Designing a minibinder against the ribonuclease VapC

The chemical problem at this site is to cover a partly greasy surface while accommodating the charges around it. The target, the bacterial ribonuclease VapC, presents a largely helical patch where leucine, isoleucine and alanine lie among arginines and acidic residues. A binder gains from burying the nonpolar groups, but pays for any charge it shields from water without offering a partner. Every structure and binding outcome here is computed, not measured.

Target sequence: MIHLDTSVLVDALTGPRRSARALRRAIEQGERILLSTLVVYEWLRGPRSDEELAAQEALFPRESAVAFGREEAALAATLYRAVRRPRGREIDLAVAACAITHGAQFWTLNSEDFRDVPELALFAPGGA

Starting minibinder, 63 residues: MSEEHLRRQFRESVARFERRRREGNREAQEATLIVLEELELLARVYGYPRLAREIRRAIEERR

Computed backbone of the complex, before any changes:
Amino acid sequence: MIHLDTSVLVDALTGPRRSARALRRAIEQGERILLSTLVVYEWLRGPRSDEELAAQEALFPRESAVAFGREEAALAATLYRAVRRPRGREIDLAVAACAITHGAQFWTLNSEDFRDVPELALFAPGGA
Amino acid sequence: MSEEHLRRQFRESVARFERRRREGNREAQEATLIVLEELELLARVYGYPRLAREIRRAIEERR
Repeated sequence: MIHLDTSVLVDALTGPRRSARALRRAIEQGERILLSTLVVYEWLRGPRSDEELAAQEALFPRESAVAFGREEAALAATLYRAVRRPRGREIDLAVAACAITHGAQFWTLNSEDFRDVPELALFAPGGA
Repeated sequence: MSEEHLRRQFRESVARFERRRREGNREAQEATLIVLEELELLARVYGYPRLAREIRRAIEERR
């Protein structure tokens, strides 16, 4: 089970689609892919074409997005207090909390920014 | 992932392709073919082989 960060979702579905092959491989291998409602928010507020929105809805229906709820909020607050430089990382830590509460590996293009998050398992695509 | 969801997305994507073709928008047509390729993948992975063949046929007719 893999939770996508917004960076990967954008990189897979827009522009040169650099992450598309890795995403396709994960799906072919039977991995469940999760998006939190926070990632959906960041995706929808961006400059997306109708075709990019259609791709996101086909692959990751918004009705299946995992909520940022009470458990995630409590964990996100704990993570905020645990990391050394939490300022400006509020949304990143909230998204990480969603991955942790669902037992998911976290897939991001910015893995260095998450190495200090306790209990977060990072997904390494292309490890072959 | 339900077959109903994938069939709805398939119908919408075909309709979108035809609309973009009428508009003369080649870039958007290509983007919609990419969505159809992903739908075919999902149909195979989730065990809807008849749907996967229908989607593959639709892709080939439009290339």

The starting design, which is the first running best, meets the target with two helices. From helix 1, the binder's His5 hydrogen-bonds to the backbone of target Glu57 and Ala58, and its Arg20 forms salt bridges with target Asp50 and Glu51. From helix 2, the binder's Val35, Leu39, Leu41 and Leu42 lie across a stretch that includes target Ala55, Ala58, Ile27 and Leu59. All edits are to the binder, and each mutant is made from the running best.

Mutant 1. With E38K and V45T, the binder likely ranks far below the running best. The model cannot place it reliably, so no new contacts can be read. In helix 2, binder Glu38 lies against target Leu59, and Val45 grazes target Ile27 and Glu28. A lysine may be unwelcome near the target's arginines, though the threonine could also be responsible. Neither edit is kept.

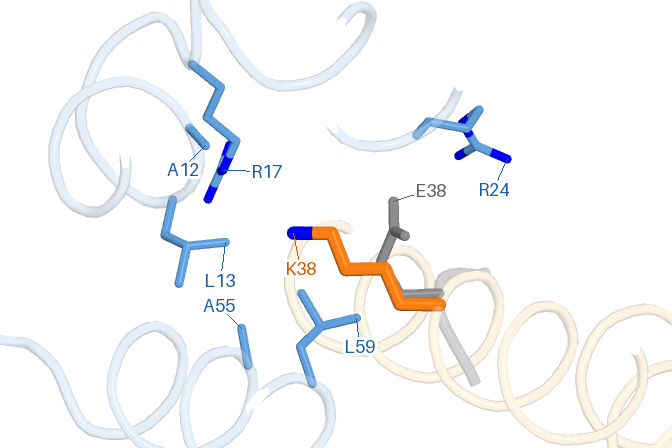
E38K near target Leu13, Arg17, Arg24 and Leu59, with the old side chain gray, the new one orange and target residues blue. These views use one predicted model apiece and draw its polar contacts as dashes; the text follows the consensus of the predictions, so the two can differ.

Mutant 2. With A28E, I34N and R44A, this binder is predicted to grip the target far worse. No dependable complex emerges. The edits put an acid where binder Ala28 skims target Glu51, and a polar amide where Ile34 rests against target Arg17. Either could outweigh the removal of binder Arg44 from beside the like-charged target Arg24. All are discarded.

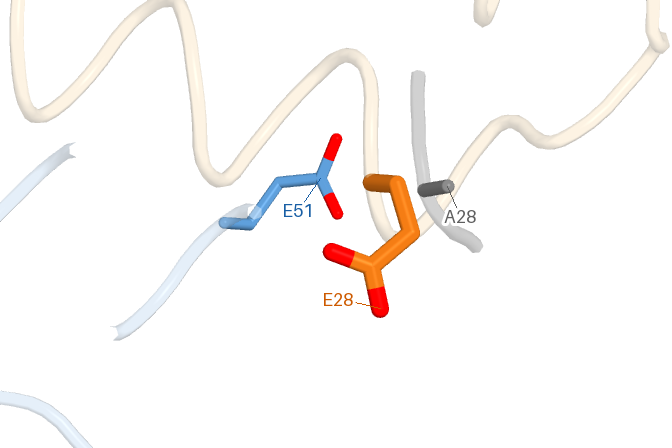
A28E beside target Glu51.

Mutant 3. As a result of R16L, E38R and R44Q, much of the predicted affinity is lost. The binding arrangement is uncertain, and the edits are dropped. They replace binder Arg16, which contacts target Glu51, neutralize binder Arg44 and reverse the charge at position 38. That reversal echoes mutant 1 and suggests repulsion from the target's arginines, without isolating it.

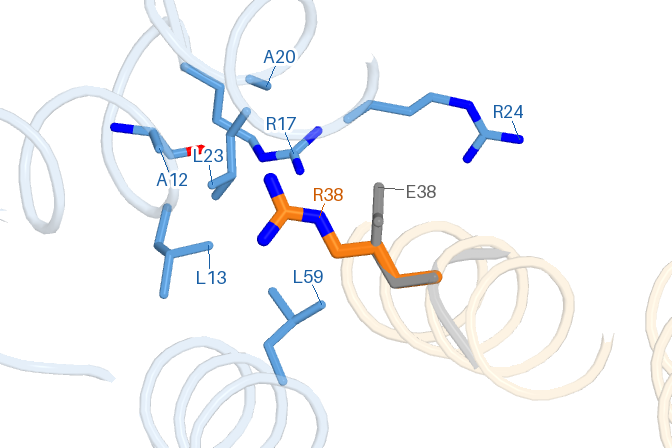
E38R, overlaid on the earlier design's pose, near target Arg17, Arg24 and Leu59.

Mutant 4. Versus the running best, the H5N and A31Q variant is probably the weaker binder. Binder Asn5 only brushes target Glu63, giving up the histidine's backbone hydrogen bonds and its contact with target Pro61. Binder Gln31 touches target Glu51 as the alanine does. The lost hydrogen bonds are a plausible cost, which new contacts from binder Met1, Arg16 and Ala28 apparently do not repay. The running best stands.

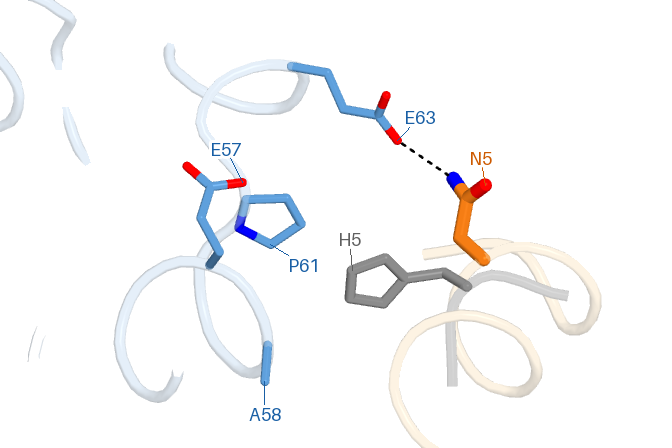
H5N with target Glu57, Ala58, Pro61 and Glu63.

Mutant 5. Here E37Y and R44Q lower predicted binding. Binder Tyr37 stays at the fringe of target Arg24, like the glutamate before it, while Gln44 has no lasting contact. Removing the like charge at position 44 might be expected to help, so the contacts leave this result largely unexplained. The pair is set aside.

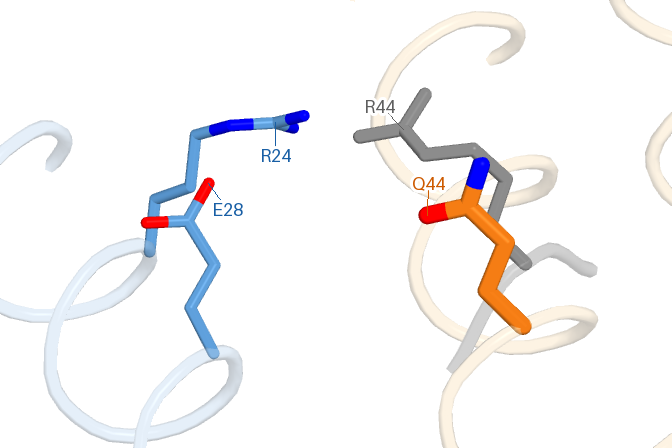
R44Q near target Arg24 and Glu28.

Mutant 6. With H5T, E37Q and V45K, affinity for the target will probably fall sharply. The prediction settles on no trustworthy pose. Threonine may be too short to make the hydrogen bonds of binder His5, Gln37 removes a negative charge near target Arg24, and Lys45 brings a charge toward target Ile27 and Glu28. Their effects cannot be separated, and none is retained.

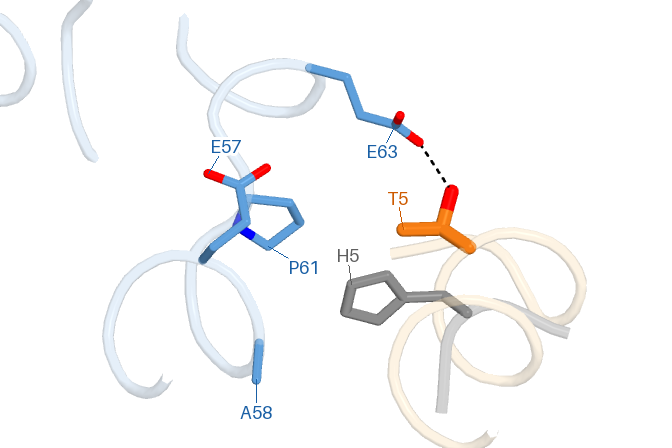
H5T with target Glu57, Ala58, Pro61 and Glu63.

Mutant 7. With R16L and R19K, the binder likely ranks above the running best. In helix 1, binder Leu16 lies against target Asp50 as well as Glu51, extending the arginine's contact. Binder Lys19 comes just within reach of Asp50, and Gln9 gains contact with target Glu57. Leucine may cover the carbon portions of the acids while binder Arg20 pairs with their charges. Both edits go forward in the new running best, so R16L is tolerable despite its presence in mutant 3.

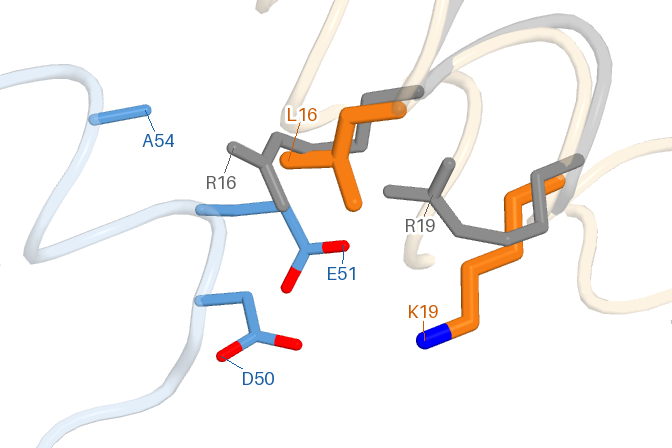
R16L and R19K beside target Asp50, Glu51 and Ala54.

Mutant 8. With H5F, E37D and L41F, this binder is modelled to grip the target far worse. Binder Asp37 and Glu38 form salt bridges with target Arg24, and Phe41 adds target Ile27 to the leucine's contacts. However, binder Phe5 retains only target Pro61, as its ring has no hydrogen-bonding group, and Gln9 loses target Glu57. The losses on helix 1 may outweigh the gains on helix 2. The edits are dropped.

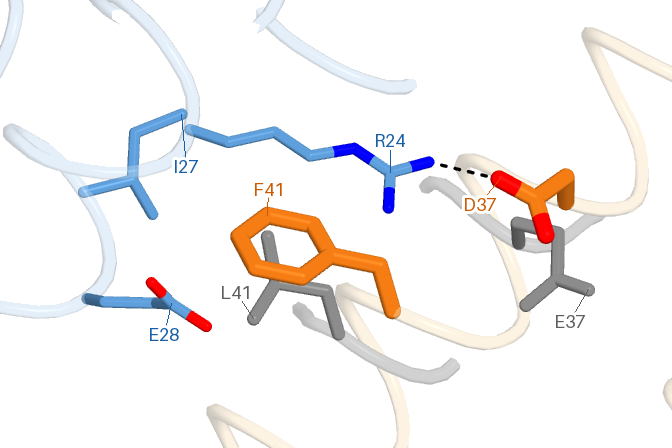
L41F and E37D with target Arg24, Ile27 and Glu28.

Mutant 9. As a result of I34L, E38D and L42F, a large loss of affinity is predicted. Binder Leu34 preserves the contact with target Arg17, Asp38 adds a salt bridge to target Arg24, and Phe42 reaches target Ile27 in addition to Leu59. Binder Gln9 slips off target Glu57, but the contacts hardly account for so large a drop. Nothing is carried forward.

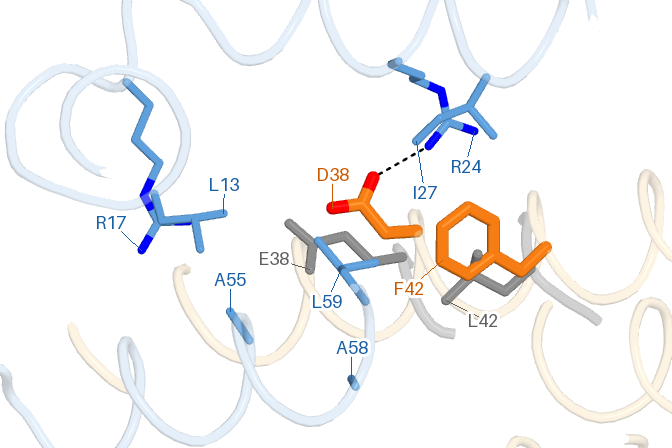
E38D and L42F near target Arg24, Ile27 and Leu59.

Mutant 10. Versus the running best, the L16R, R20K and T32V variant is probably much the weaker binder. Restoring binder Arg16 forfeits that position's contact with target Asp50, and Lys20 bridges only to target Glu51. Binder Val32, like the threonine, merely skims Glu51. Lysine lacks arginine's broad, forked head, which may be needed to engage both acids. The running best is unchanged.

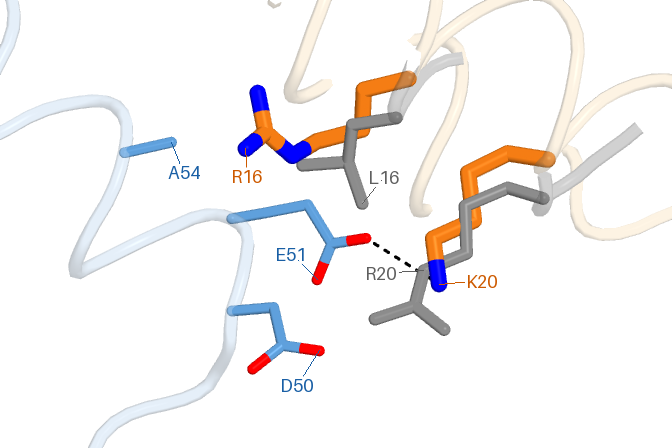
L16R and R20K with target Asp50, Glu51 and Ala54.

Mutant 11. Here M1W, A28Q and A31H sharply lower predicted binding. The complex is too uncertain to inspect. Binder Met1 sits loosely by target Ala58, Leu59 and Pro61, while binder Ala28 and Ala31 face target Glu51. Each replacement is larger, so crowding is a possible cause. All are discarded.

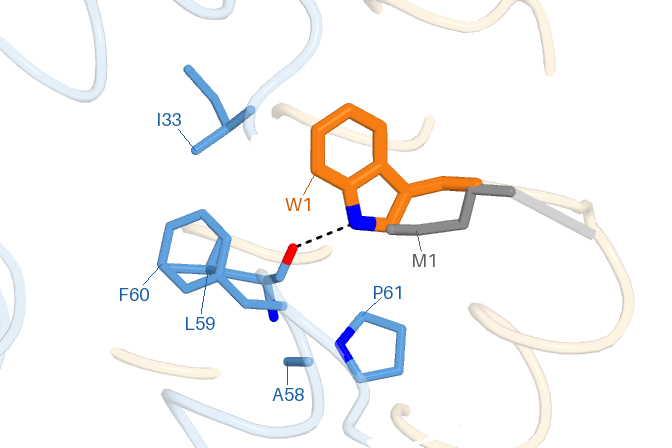
M1W near target Ala58, Leu59, Phe60 and Pro61.

Mutant 12. With H5W, K19L and A28K, affinity for the target will probably decrease greatly. Again there is no credible docked structure. The edits replace the hydrogen-bonding binder His5 with a larger ring and remove the positive charge near target Asp50. Any attraction between binder Lys28 and target Glu51 seems insufficient to compensate, and the mutant is set aside.

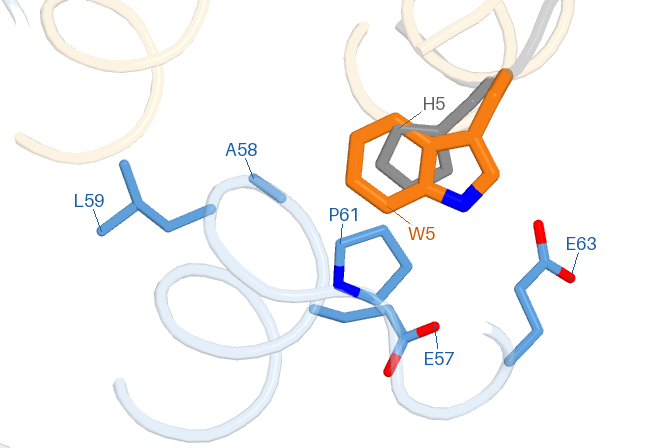
H5W, overlaid on the earlier design's pose, with target Glu57, Ala58 and Pro61.

Mutant 13. With Q9E and L41I, the binder likely ranks far below the running best. Binder Glu9 still lies against target Glu57 and Ala58, but now holds a negative charge close to that of Glu57. Binder Ile41 keeps the leucine's contacts with target Arg24 and Glu28. Repulsion is the clearest explanation, although isoleucine's branching could also disturb the fit. Neither edit is kept.

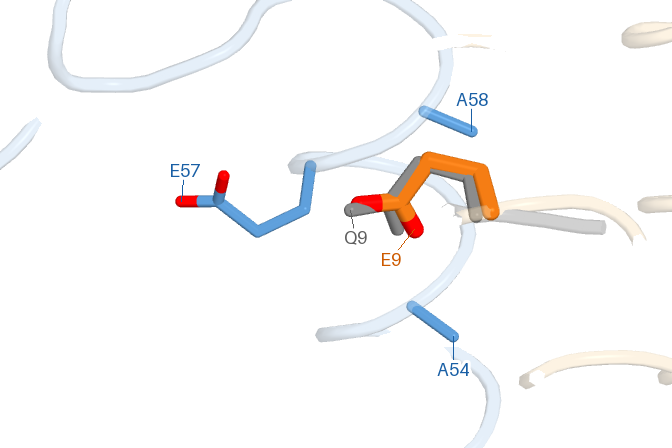
Q9E beside target Ala54, Glu57 and Ala58.

Mutant 14. With R7L, A31G and E38W, this binder is predicted to grip the target far better. Where binder Glu38 rests only against target Leu59, Trp38 spreads across target Leu13, Ala20, Leu23, Arg24 and Leu59. The broad indole suits this mostly nonpolar pocket and is the likeliest source of the gain, though it is not tested alone. Binder Gly31 eases away from target Glu51 as Thr32 settles against it, and position 7 remains off the interface. All three edits pass into the new running best.

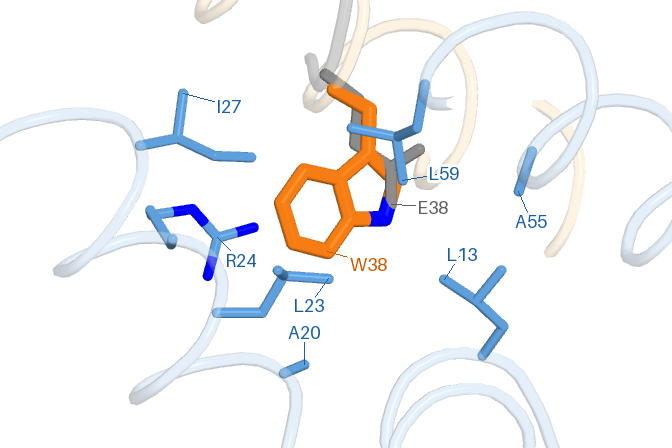
E38W among target Leu13, Ala20, Leu23, Arg24 and Leu59.

Mutant 15. As a result of H5W and W38Y, predicted affinity drops steeply. Binder Tyr38 keeps target Leu13 and Leu59 but loses Ala20, Leu23 and Arg24, suggesting that the smaller ring underfills the pocket. Binder Trp5 touches target Pro61 without the backbone hydrogen bonds, and Gln9 loses target Ala58. Either edit could be costly, and both are dropped.

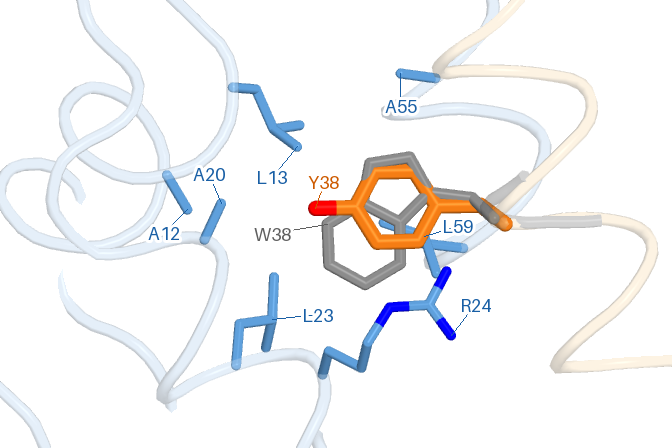
W38Y near target Leu13, Ala20, Leu23, Arg24 and Leu59.

Mutant 16. Versus the running best, the M1H, L41S and L42F variant is probably a far weaker binder. Binder His1 hydrogen-bonds to the backbone of target Leu59, but His5 loses its bond to target Glu57. Binder Ser41 hydrogen-bonds to target Glu28 while abandoning Arg24 and Ile27, and Phe42 reaches Ile27 instead. The new polar contacts seem a poor exchange for the leucine's coverage. The running best stands.

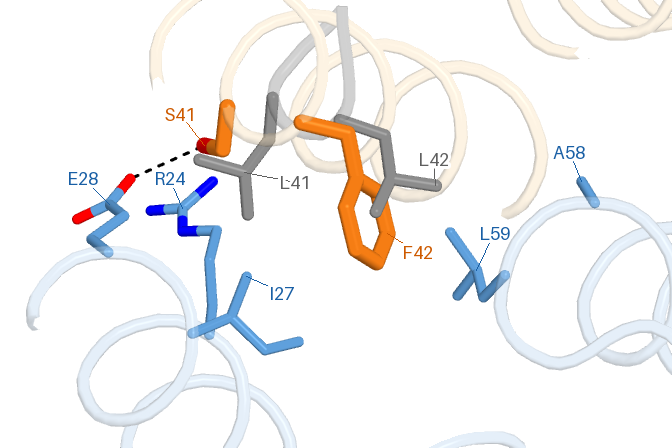
L41S and L42F with target Arg24, Ile27, Glu28 and Leu59.

Mutant 17. Here R20Y, A28L and L39F greatly reduce predicted binding. The binder finds no well-defined position on the target. Its Tyr20 cannot form the arginine's salt bridges with target Asp50 and Glu51, while Leu28 and Phe39 add bulk near target Glu51 and Ala58, respectively. Lost charge and crowding are both plausible causes. None of the edits is retained.

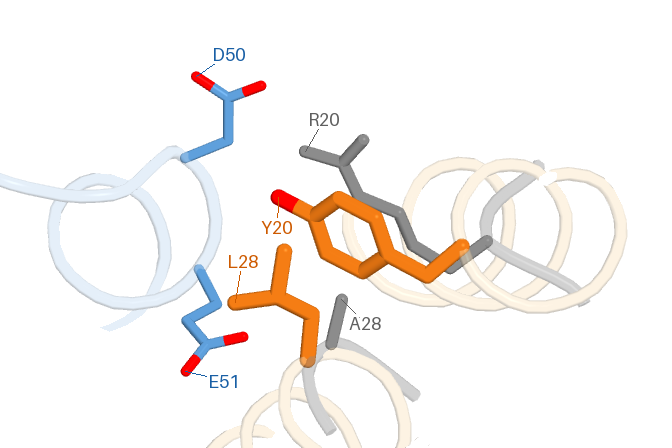
R20Y and A28L near target Asp50 and Glu51.

Mutant 18. With L16V, R20Q and A28L, affinity for the target will probably decrease. The shorter binder Val16 no longer reaches target Asp50 or Glu51, and Gln20 trades the salt bridges for a hydrogen bond to Glu51. Binder Leu28 only grazes that glutamate, and Thr32 loses hold of it. The acidic pair appears less well covered and less well matched in charge. The edits are discarded.

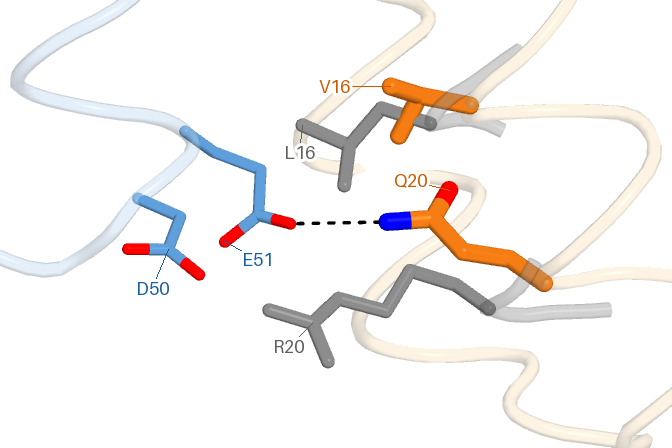
R20Q and L16V beside target Asp50 and Glu51.

Mutant 19. With R20K, L41Y and L42F, the binder likely ranks far below the running best. Binder Lys20 bridges only to target Asp50. Binder Tyr41 hydrogen-bonds to target Glu28 and the backbone of Arg24, but gives up Ile27, which Phe42 now touches. Binder Trp38 loses target Leu13 and Val45 loses Ile27, hinting that the larger rings displace helix 2. These edits are not kept.

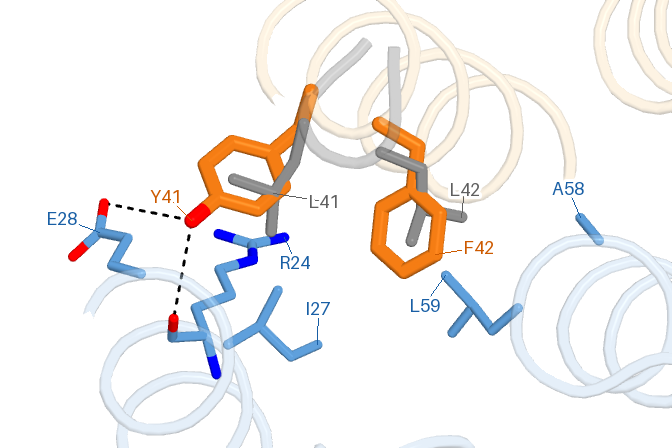
L41Y and L42F with target Arg24, Ile27, Glu28 and Leu59.

The best design overall is mutant 14, which carries R7L, R16L, R19K, A31G and E38W. It has a confidently modelled interface and is predicted to bind far better than the start.

Final sequence: MSEEHLLRQFRESVALFEKRRREGNREAQEGTLIVLEWLELLARVYGYPRLAREIRRAIEERR

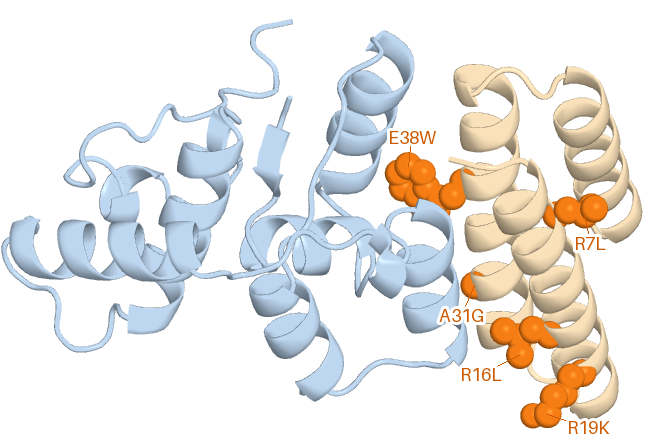
The final complex, with the target pale blue, the binder pale orange and side chains that differ from the start as orange spheres.

For this target, the predictions favor a large nonpolar ring at binder position 38, with tryptophan filling the pocket among target Leu13, Ala20, Leu23, Arg24 and Leu59. Around it they favor aliphatic side chains: binder Ile34 against target Arg17, Val35 and Leu39 over the target's alanines, and Leu41, Leu42 and Val45 covering target Ile27 and Leu59. At the edge, binder Arg44 pairs with target Glu28 in the final model.

On helix 1, they favor histidine at position 5 for hydrogen bonds to the target backbone, and neutral glutamine at 9 beside target Glu57. Target Asp50 and Glu51 appear best served by binder Leu16 for coverage and Arg20 for charge, with small residues at binder positions 28 and 31.

The predictions disfavor positive charge at binder position 38, an acid at 9, replacement of His5 or Arg20, and aromatic rings at 41 or 42. Extra salt bridges to target Arg24 do not rescue the mutants that gain them. Because every mutant combines edits, these preferences are inferences from the pattern of results, and none is established for a single residue.